# Nanobody design against a bacterial DUF559 domain-containing protein

Target sequence: MKQIFNKTEYKTRRQTLRNNMTEPEKKLWQILRGKQMGVKFRRQHGIGHYIADFYCPELKIVIEVDGDSHKSAEAQTYDAIRTDFMASLGITTLRFTNDEVIHNIEGVHQQLTQYLPPLAPP

Starting nanobody (numbered sequentially, like the target): QVQLQESGGGLVQAGGSLRLSCAASGSISSNYVMGWYRQAPGKEREFVAAILSSGFTKYADSVKGRFTISRDNAKNTVYLQMNSLKPEDTAVYYCAVGDLSRRDWGYWGQGTQVTVSS

Computed backbone of the complex, before any changes:
Amino acid sequence: MKQIFNKTEYKTRRQTLRNNMTEPEKKLWQILRGKQMGVKFRRQHGIGHYIADFYCPELKIVIEVDGDSHKSAEAQTYDAIRTDFMASLGITTLRFTNDEVIHNIEGVHQQLTQYLPPLAPP
Amino acid sequence: QVQLQESGGGLVQAGGSLRLSCAASGSISSNYVMGWYRQAPGKEREFVAAILSSGFTKYADSVKGRFTISRDNAKNTVYLQMNSLKPEDTAVYYCAVGDLSRRDWGYWGQGTQVTVSS
């Protein structure tokens, strides 16, 4: 249902979040932007009541950068609730830690290519 | 700032039912998630159920089919209907609320005791 996507309230929050990307989010955006991986990603996209860090509408993929590498059990369950909600909308969620993005962007890129169409045949 | 107040706990025999309530006061995000956790003595706090502002629900496997989470948006209240209660369900039940755009729960209630006797 599209009725609550990009409502004025959520539009303002999305714009605020876009203007305040963390350094790991900026680094990840540099490999996603401009269809560099063959599909378009959007930053800080609203999906119902949820605002995703990055979203590919064509493939229904959300990418989230997680700031806590040592999450409590409650935080892990909270992420599972978010993932299950996205899955109920047909959306796949991929999560990377700040450390993975900053220190292993190549591994992040490899994981992402598993969900994307081939850019060029060998 | 959000304050949460649980109620409806008590003593019940195995096989019985209880209905917990969690009333929220203050400014609640329109993008909320509300849930229930429980903690038995000497055990870690464990997830029970959650409901999102969209109406989406999630349950722990141990309570599926026995517990139902619901809400009344007009009253800013979430309910946990607990049926077919077992002694293993004995715990302090905590309400929690968060904003779906965040990665962790923001506010917790003080808890209400549920005791299921055999």

All structures and effects described here are computational predictions and may not reflect real binding.

## Step 1: D99T

Binder D99, in CDR3, hydrogen-bonds through its backbone to target Y78. Introducing D99T leaves predicted affinity about unchanged, so the starting design remains the parent sequence. T99 only grazes Y78, and the pose shifts. Binder S53 gains a hydrogen bond to target H49 while three contacts elsewhere lapse, and these changes may offset each other.

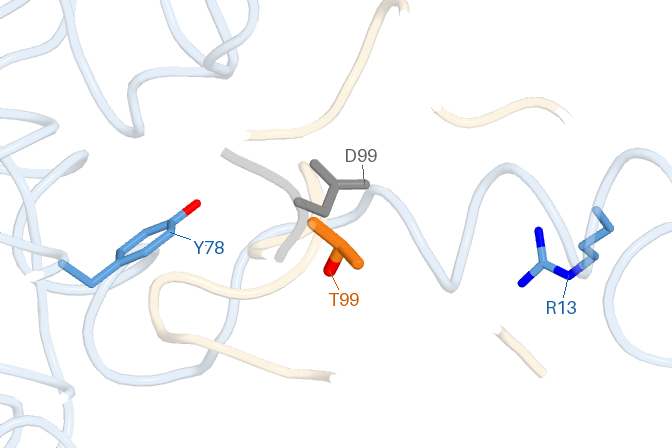
D99T near target R13 and Y78, with the old side chain gray, the new one orange and target residues blue. Each close-up shows one of several predicted models, with close polar atoms joined by dashes; a bond that most other predictions lack is treated as absent in the text.

## Step 2: D104N

Binder D104, in CDR3, rests against target A75. The D104N variant's predicted binding parallels that of the parent sequence, which is kept. The pose shifts, N104 brushes target Y78, and binder L100 gains packing on target R82. The negative charge at 104 appears dispensable.

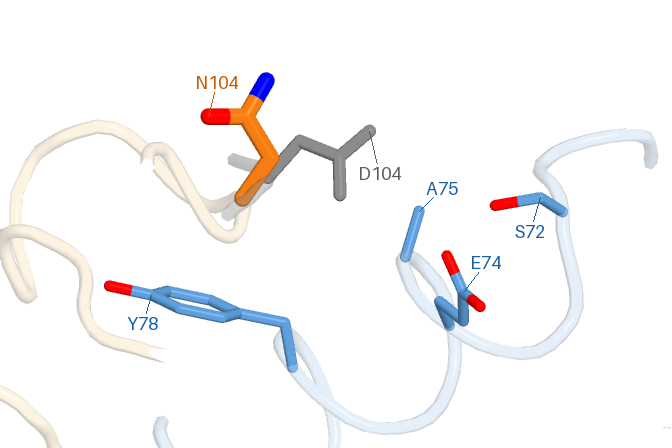
D104N beside target E74, A75 and Y78.

## Step 3: S53H and F56L

In CDR2, binder S53 skims target H49, and F56 lies against target D84, F85 and S88 on a helix. Computed against the parent sequence, S53H with F56L is negative for binding and is dropped. No reliable pose emerges. Added bulk at 53 or the missing ring at 56 could be responsible.

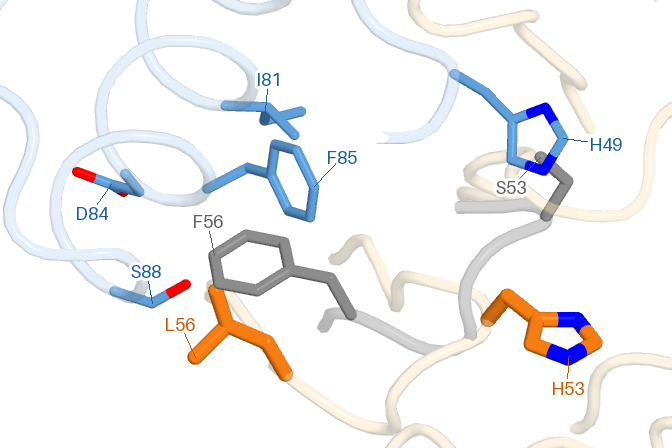
S53H and F56L with target H49, D84, F85 and S88.

## Step 4: S30G and S53A

Binder S30 (CDR1) and S53 (CDR2) each make marginal contact with target H49. With S30G and S53A, predicted binding is essentially unaffected, and the parent sequence stays. Neither new residue holds a steady contact. Binder N31 gains a hydrogen bond to H49, and binder S54 leaves target F85. Both serine hydroxyls seem to contribute little here.

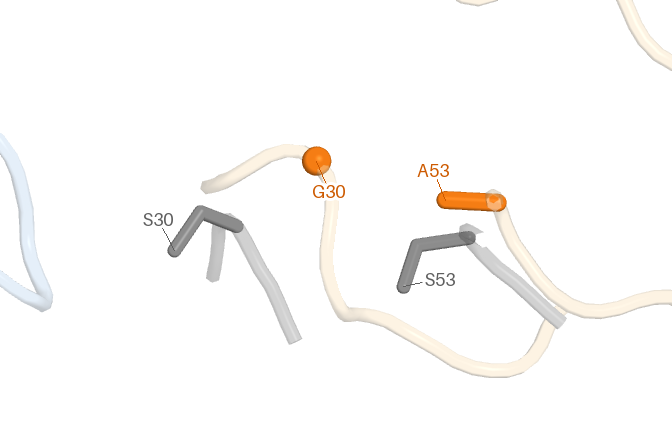
S30G and S53A, with the old binder overlaid on the new pose and no target residue near enough to draw.

## Step 5: V33S

Binder V33, in CDR1, packs against the ring of target Y78. Set against the parent sequence, the V33S variant is predicted to bind more weakly and is discarded. Its placement on the target is uncertain. A small polar serine probably cannot replace valine's hydrophobic contact.

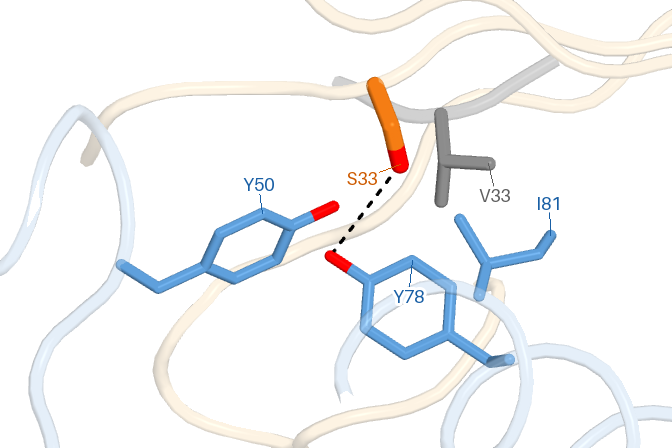
V33S with target Y50, Y78 and I81.

## Step 6: K58Y and W105Y

Binder K58 (CDR2) touches target I81 and forms a salt bridge with D84, while binder W105 (CDR3) covers target E74, Y78 and I81. Together, K58Y and W105Y sharply reduce predicted binding, and neither is kept. The model finds no dependable pose. The pair removes a charge and shrinks a broad ring, and either could be costly.

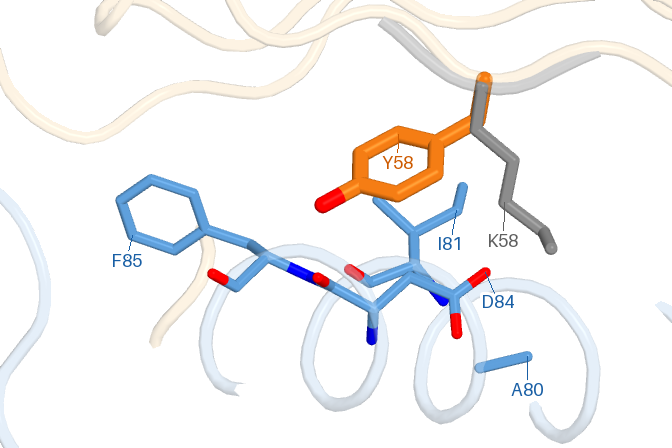
K58Y overlaid on the parent pose, near target A80, I81 and D84.

## Step 7: G98F and D104K

In CDR3, binder G98 lightly touches target Y78, and D104 contacts target A75. Introducing G98F and D104K greatly decreases predicted affinity, so the parent sequence stands. The variant cannot be placed with confidence. A ring replacing glycine may crowd Y78, though the charge reversal at 104 could also contribute.

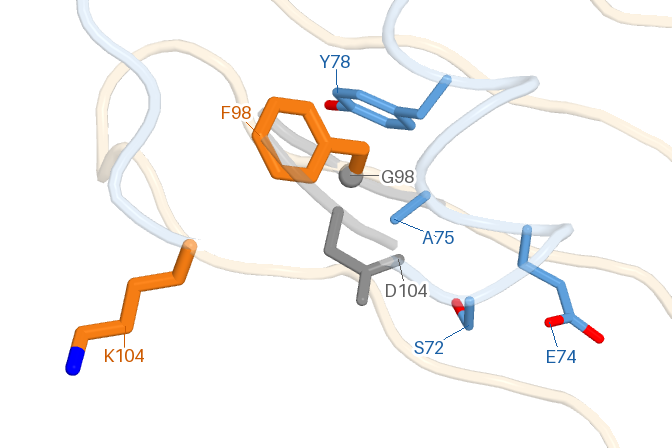
G98F and D104K overlaid on the parent pose, near target E74, A75 and Y78.

## Step 8: F56L

This step isolates F56L, at the binder residue covering target D84, F85 and S88. In the prediction, the variant underperforms the parent sequence and is set aside, with no trustworthy pose. Leucine is hydrophobic but likely lacks the flat surface this patch favors. This mutation could account for step 3 without any harm from S53H.

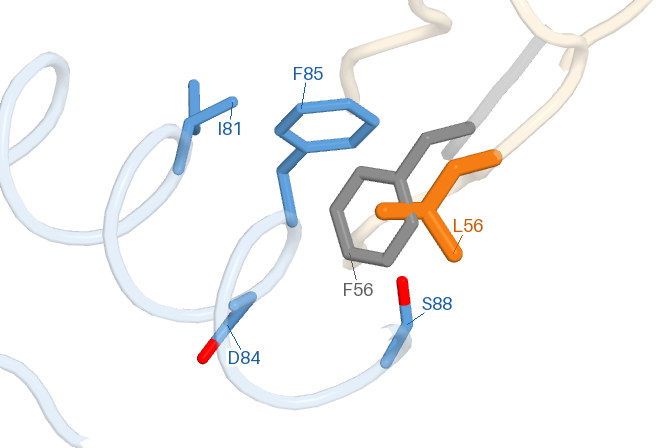
F56L with target D84, F85 and S88.

## Step 9: L52W and F56Y

Binder L52 and F56, both in CDR2, share contact with target F85. The computed outcome of L52W with F56Y is strongly negative for binding, and the pair is rejected. No convincing complex forms. Enlarging both residues may overfill the space around F85, but their effects cannot be separated.

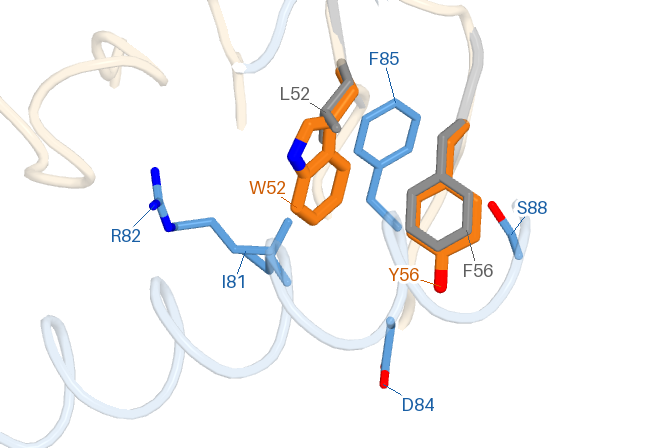
L52W and F56Y overlaid on the parent pose, around target I81, D84 and F85.

## Step 10: N31S and D104L

Binder N31, in CDR1, packs on target H49 and hydrogen-bonds to its backbone, while binder D104 meets target A75. With N31S and D104L, predicted binding suffers, and the parent sequence is retained. The pose is unresolved. Serine may be too short to reach H49, or leucine may suit the polar surroundings of 104 poorly.

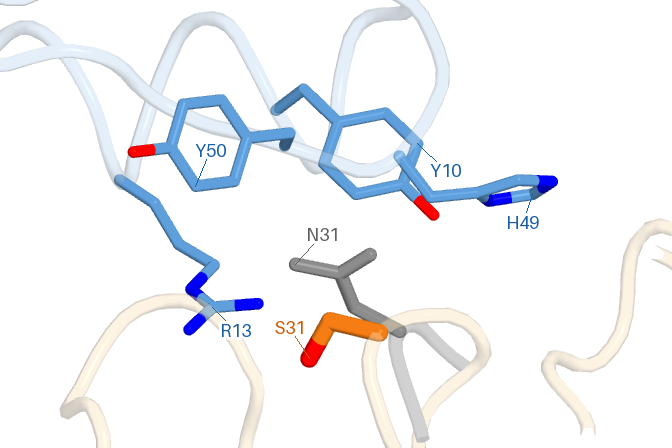
N31S overlaid on the parent pose, near target H49 and Y50.

## Step 11: V33F

Binder V33 has a single packing partner, target Y78. The V33F variant and the parent sequence are predicted to bind about equally, so valine stays. F33 reaches target Y78, I81, R82 and F85, but the pose shifts. Binder S54, F56 and R102 lose contacts with target F85, S88 and R82, respectively, which may cancel the benefit of the larger ring.

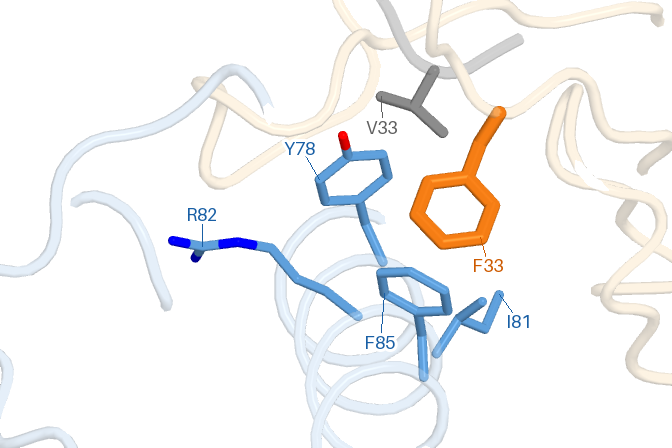
V33F among target Y78, I81, R82 and F85.

## Step 12: R103H and D104Y

Binder R103, in CDR3, forms salt bridges with target D53 and E64 but sits near the like charges of target R82 and R95. Its neighbor D104 touches target A75. R103H with D104Y leaves predicted binding much as it was and is not adopted. H103 hydrogen-bonds to target D79 and R82, Y104 grazes target Y78, and binder W105 loses target E74. New hydrogen bonds and reduced repulsion may balance the lost salt bridges.

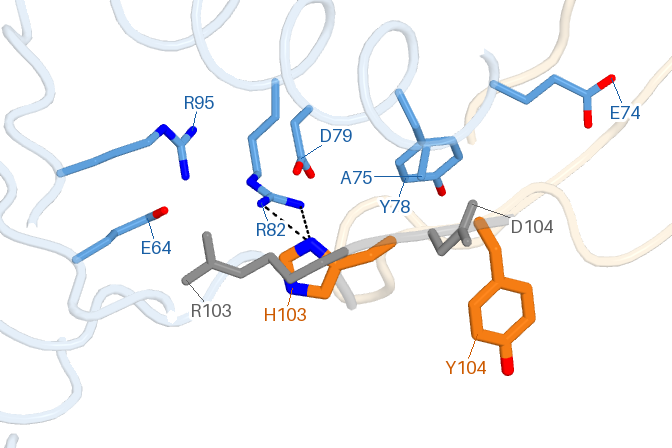
R103H and D104Y with target E64, Y78, D79 and R82.

## Step 13: G98V

Binder G98 sits just within reach of target Y78. Introducing G98V lowers predicted affinity steeply, and glycine is kept. The model cannot settle on a pose. As step 7 also suggests, there may be little room for a side chain, or CDR3 may need glycine's backbone flexibility.

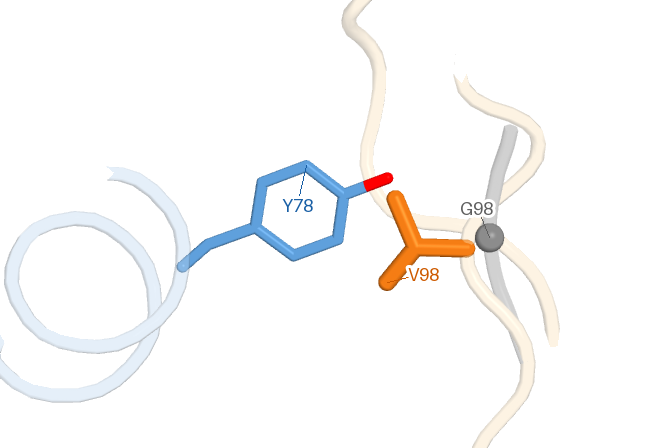
G98V overlaid on the parent pose, beside target Y78.

## Step 14: L100V

Binder L100, in CDR3, packs on target F85 and makes a backbone hydrogen bond to R82. The L100V variant's predicted binding outperforms the parent sequence, which it replaces. The pose shifts, and V100 lies against target H49 and Y50. Binder S29, N31 and Y107 gain contacts with target F5, H49 and K2, respectively, while binder S54 and R102 each lose one. The shorter, branched side chain may seat the loop better beside the target's strand.

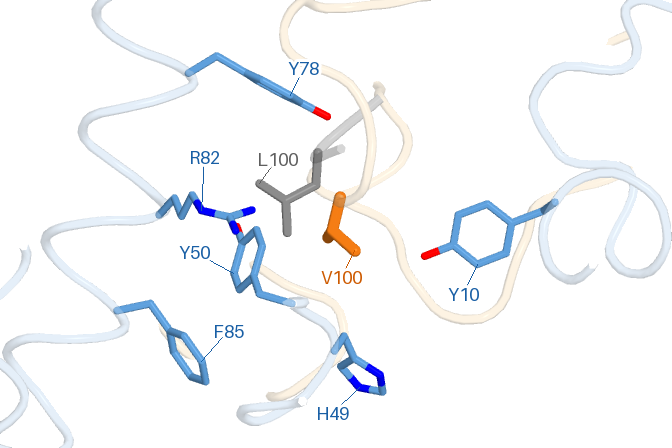
L100V with target H49, Y50, R82 and F85.

## Step 15: F56Y

In the new parent sequence, binder F56 still covers target D84, F85 and S88. F56Y alone is computed to be negative for binding and is dropped. Y56 keeps all three partners, and binder R103 gains a salt bridge with target D53. However, binder V100 loses target Y50, and binder Y107 loses its bond to target K2. The hydroxyl may disturb the fit, though the local contacts do not show how.

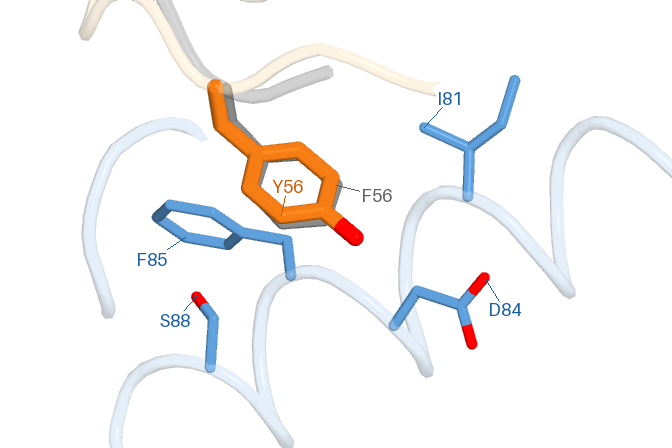
F56Y with target D84, F85 and S88.

## Step 16: S101N

Binder S101, in CDR3, makes only glancing contact with target Y10. With S101N, predicted binding improves greatly, and the variant becomes the parent sequence. N101 hydrogen-bonds to the backbone of target H49 and I51 and packs on Y50 and I51. The pose shifts, giving binder G98 a backbone bond to target Y78, while the contacts that S29, N31 and Y107 gained in step 14 disappear. Asparagine's amide both donates and accepts hydrogen bonds, which probably suits the backbone along this strand.

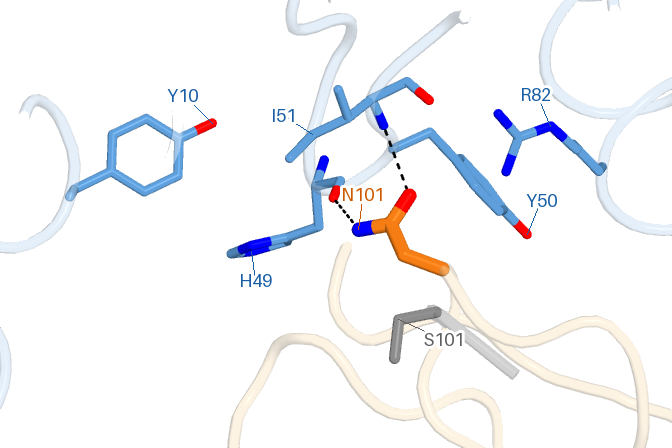
S101N with target H49, Y50, I51 and R82.

## Step 17: D99E and R103E

Binder D99 bonds through its backbone to target Y78. Binder R103 now hydrogen-bonds to the backbone of target V65 and forms a salt bridge with D66. The variant with D99E and R103E is predicted to bind more tightly than the parent sequence, and both mutations carry forward. E99 keeps the Y78 bond, E103 only brushes target A75, Y78 and D79, and binder V100 loses a backbone bond to target R82. These contacts do not explain the gain. Less positive charge near R82 might help, but neither mutation is tested alone.

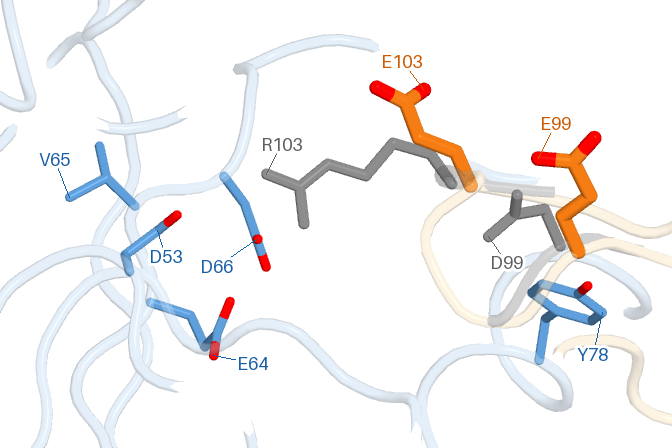
D99E and R103E with target V65, D66 and Y78.

## Step 18: K58Y

Binder K58 lies along target A80 and I81 and pairs its charge with D84. On its own, K58Y reduces predicted binding, so lysine stays. Y58 packs on all three residues but cannot form the salt bridge, which is the likely cost. Elsewhere, binder F47 gains contact with target I81, and binder S30 loses a hydrogen bond to target H49.

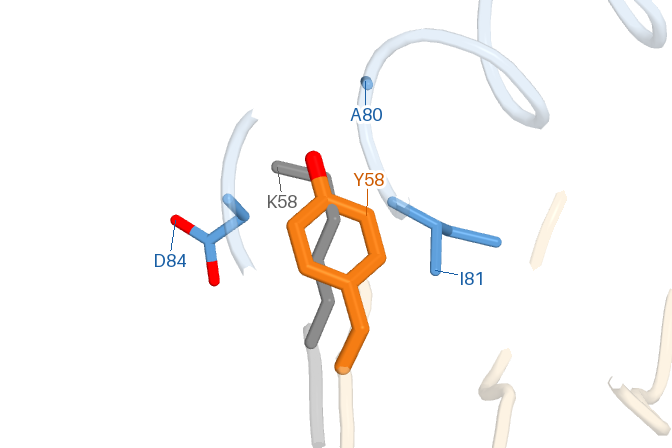
K58Y with target A80, I81 and D84.

## Step 19: D104N and W105S

Binder D104 touches target A75, and W105 spans target E74, Y78 and I81. Introducing D104N and W105S causes a large drop in predicted affinity, and the parent sequence is kept. No credible pose remains. D104N was tolerated in step 2, although in an earlier background, so losing tryptophan's broad surface is the likelier cause.

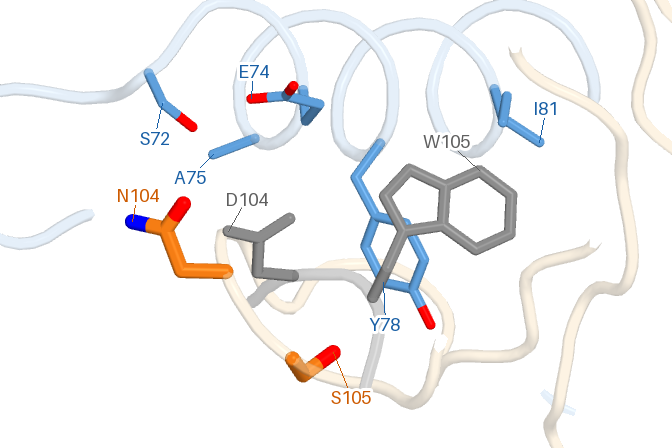
D104N and W105S overlaid on the parent pose, near target E74, Y78 and I81.

## What the predictions favor

The best design comes from step 17 and carries D99E, L100V, S101N and R103E. Its modelled interface is confident, and its predicted binding is far better than that of the starting nanobody.

Final sequence: QVQLQESGGGLVQAGGSLRLSCAASGSISSNYVMGWYRQAPGKEREFVAAILSSGFTKYADSVKGRFTISRDNAKNTVYLQMNSLKPEDTAVYYCAVGEVNREDWGYWGQGTQVTVSS

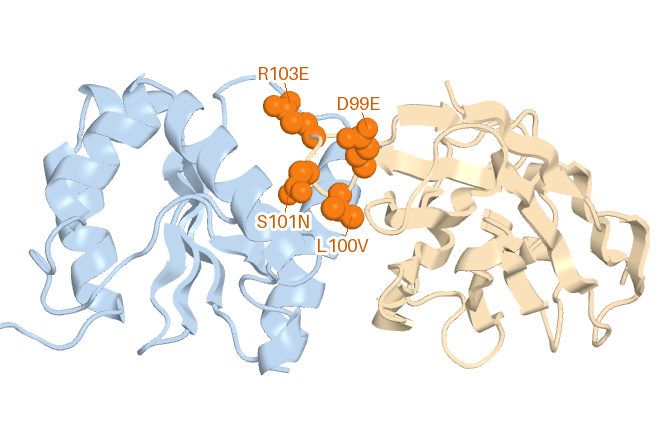
The final complex, with the target pale blue, the binder pale orange and the mutated side chains as orange spheres.

The predictions favor a binder that covers the target helix from E74 to S88 and also grips target H49, Y50 and I51. On the helix, they favor hydrophobic binder residues: V33 and the broad W105 against target Y78 and I81, and L52 and F56 against target F85. Binder K58 supplies a positive charge for target D84, and framework residues Y37, R45 and W108 surround target E74.

At the strand, the preferred binder residues are a compact valine at 100 and an asparagine at 101 that bonds to the target backbone. Position 98 is best left as glycine. Glutamates at 99 and 103 are favored as a pair, and 104 appears to tolerate some variation.

The changes to avoid are bulk at binder position 98, serine at 33, leucine or tyrosine at 56, tyrosine in place of the charge at 58 and, on evidence from paired mutations only, a smaller side chain at 105.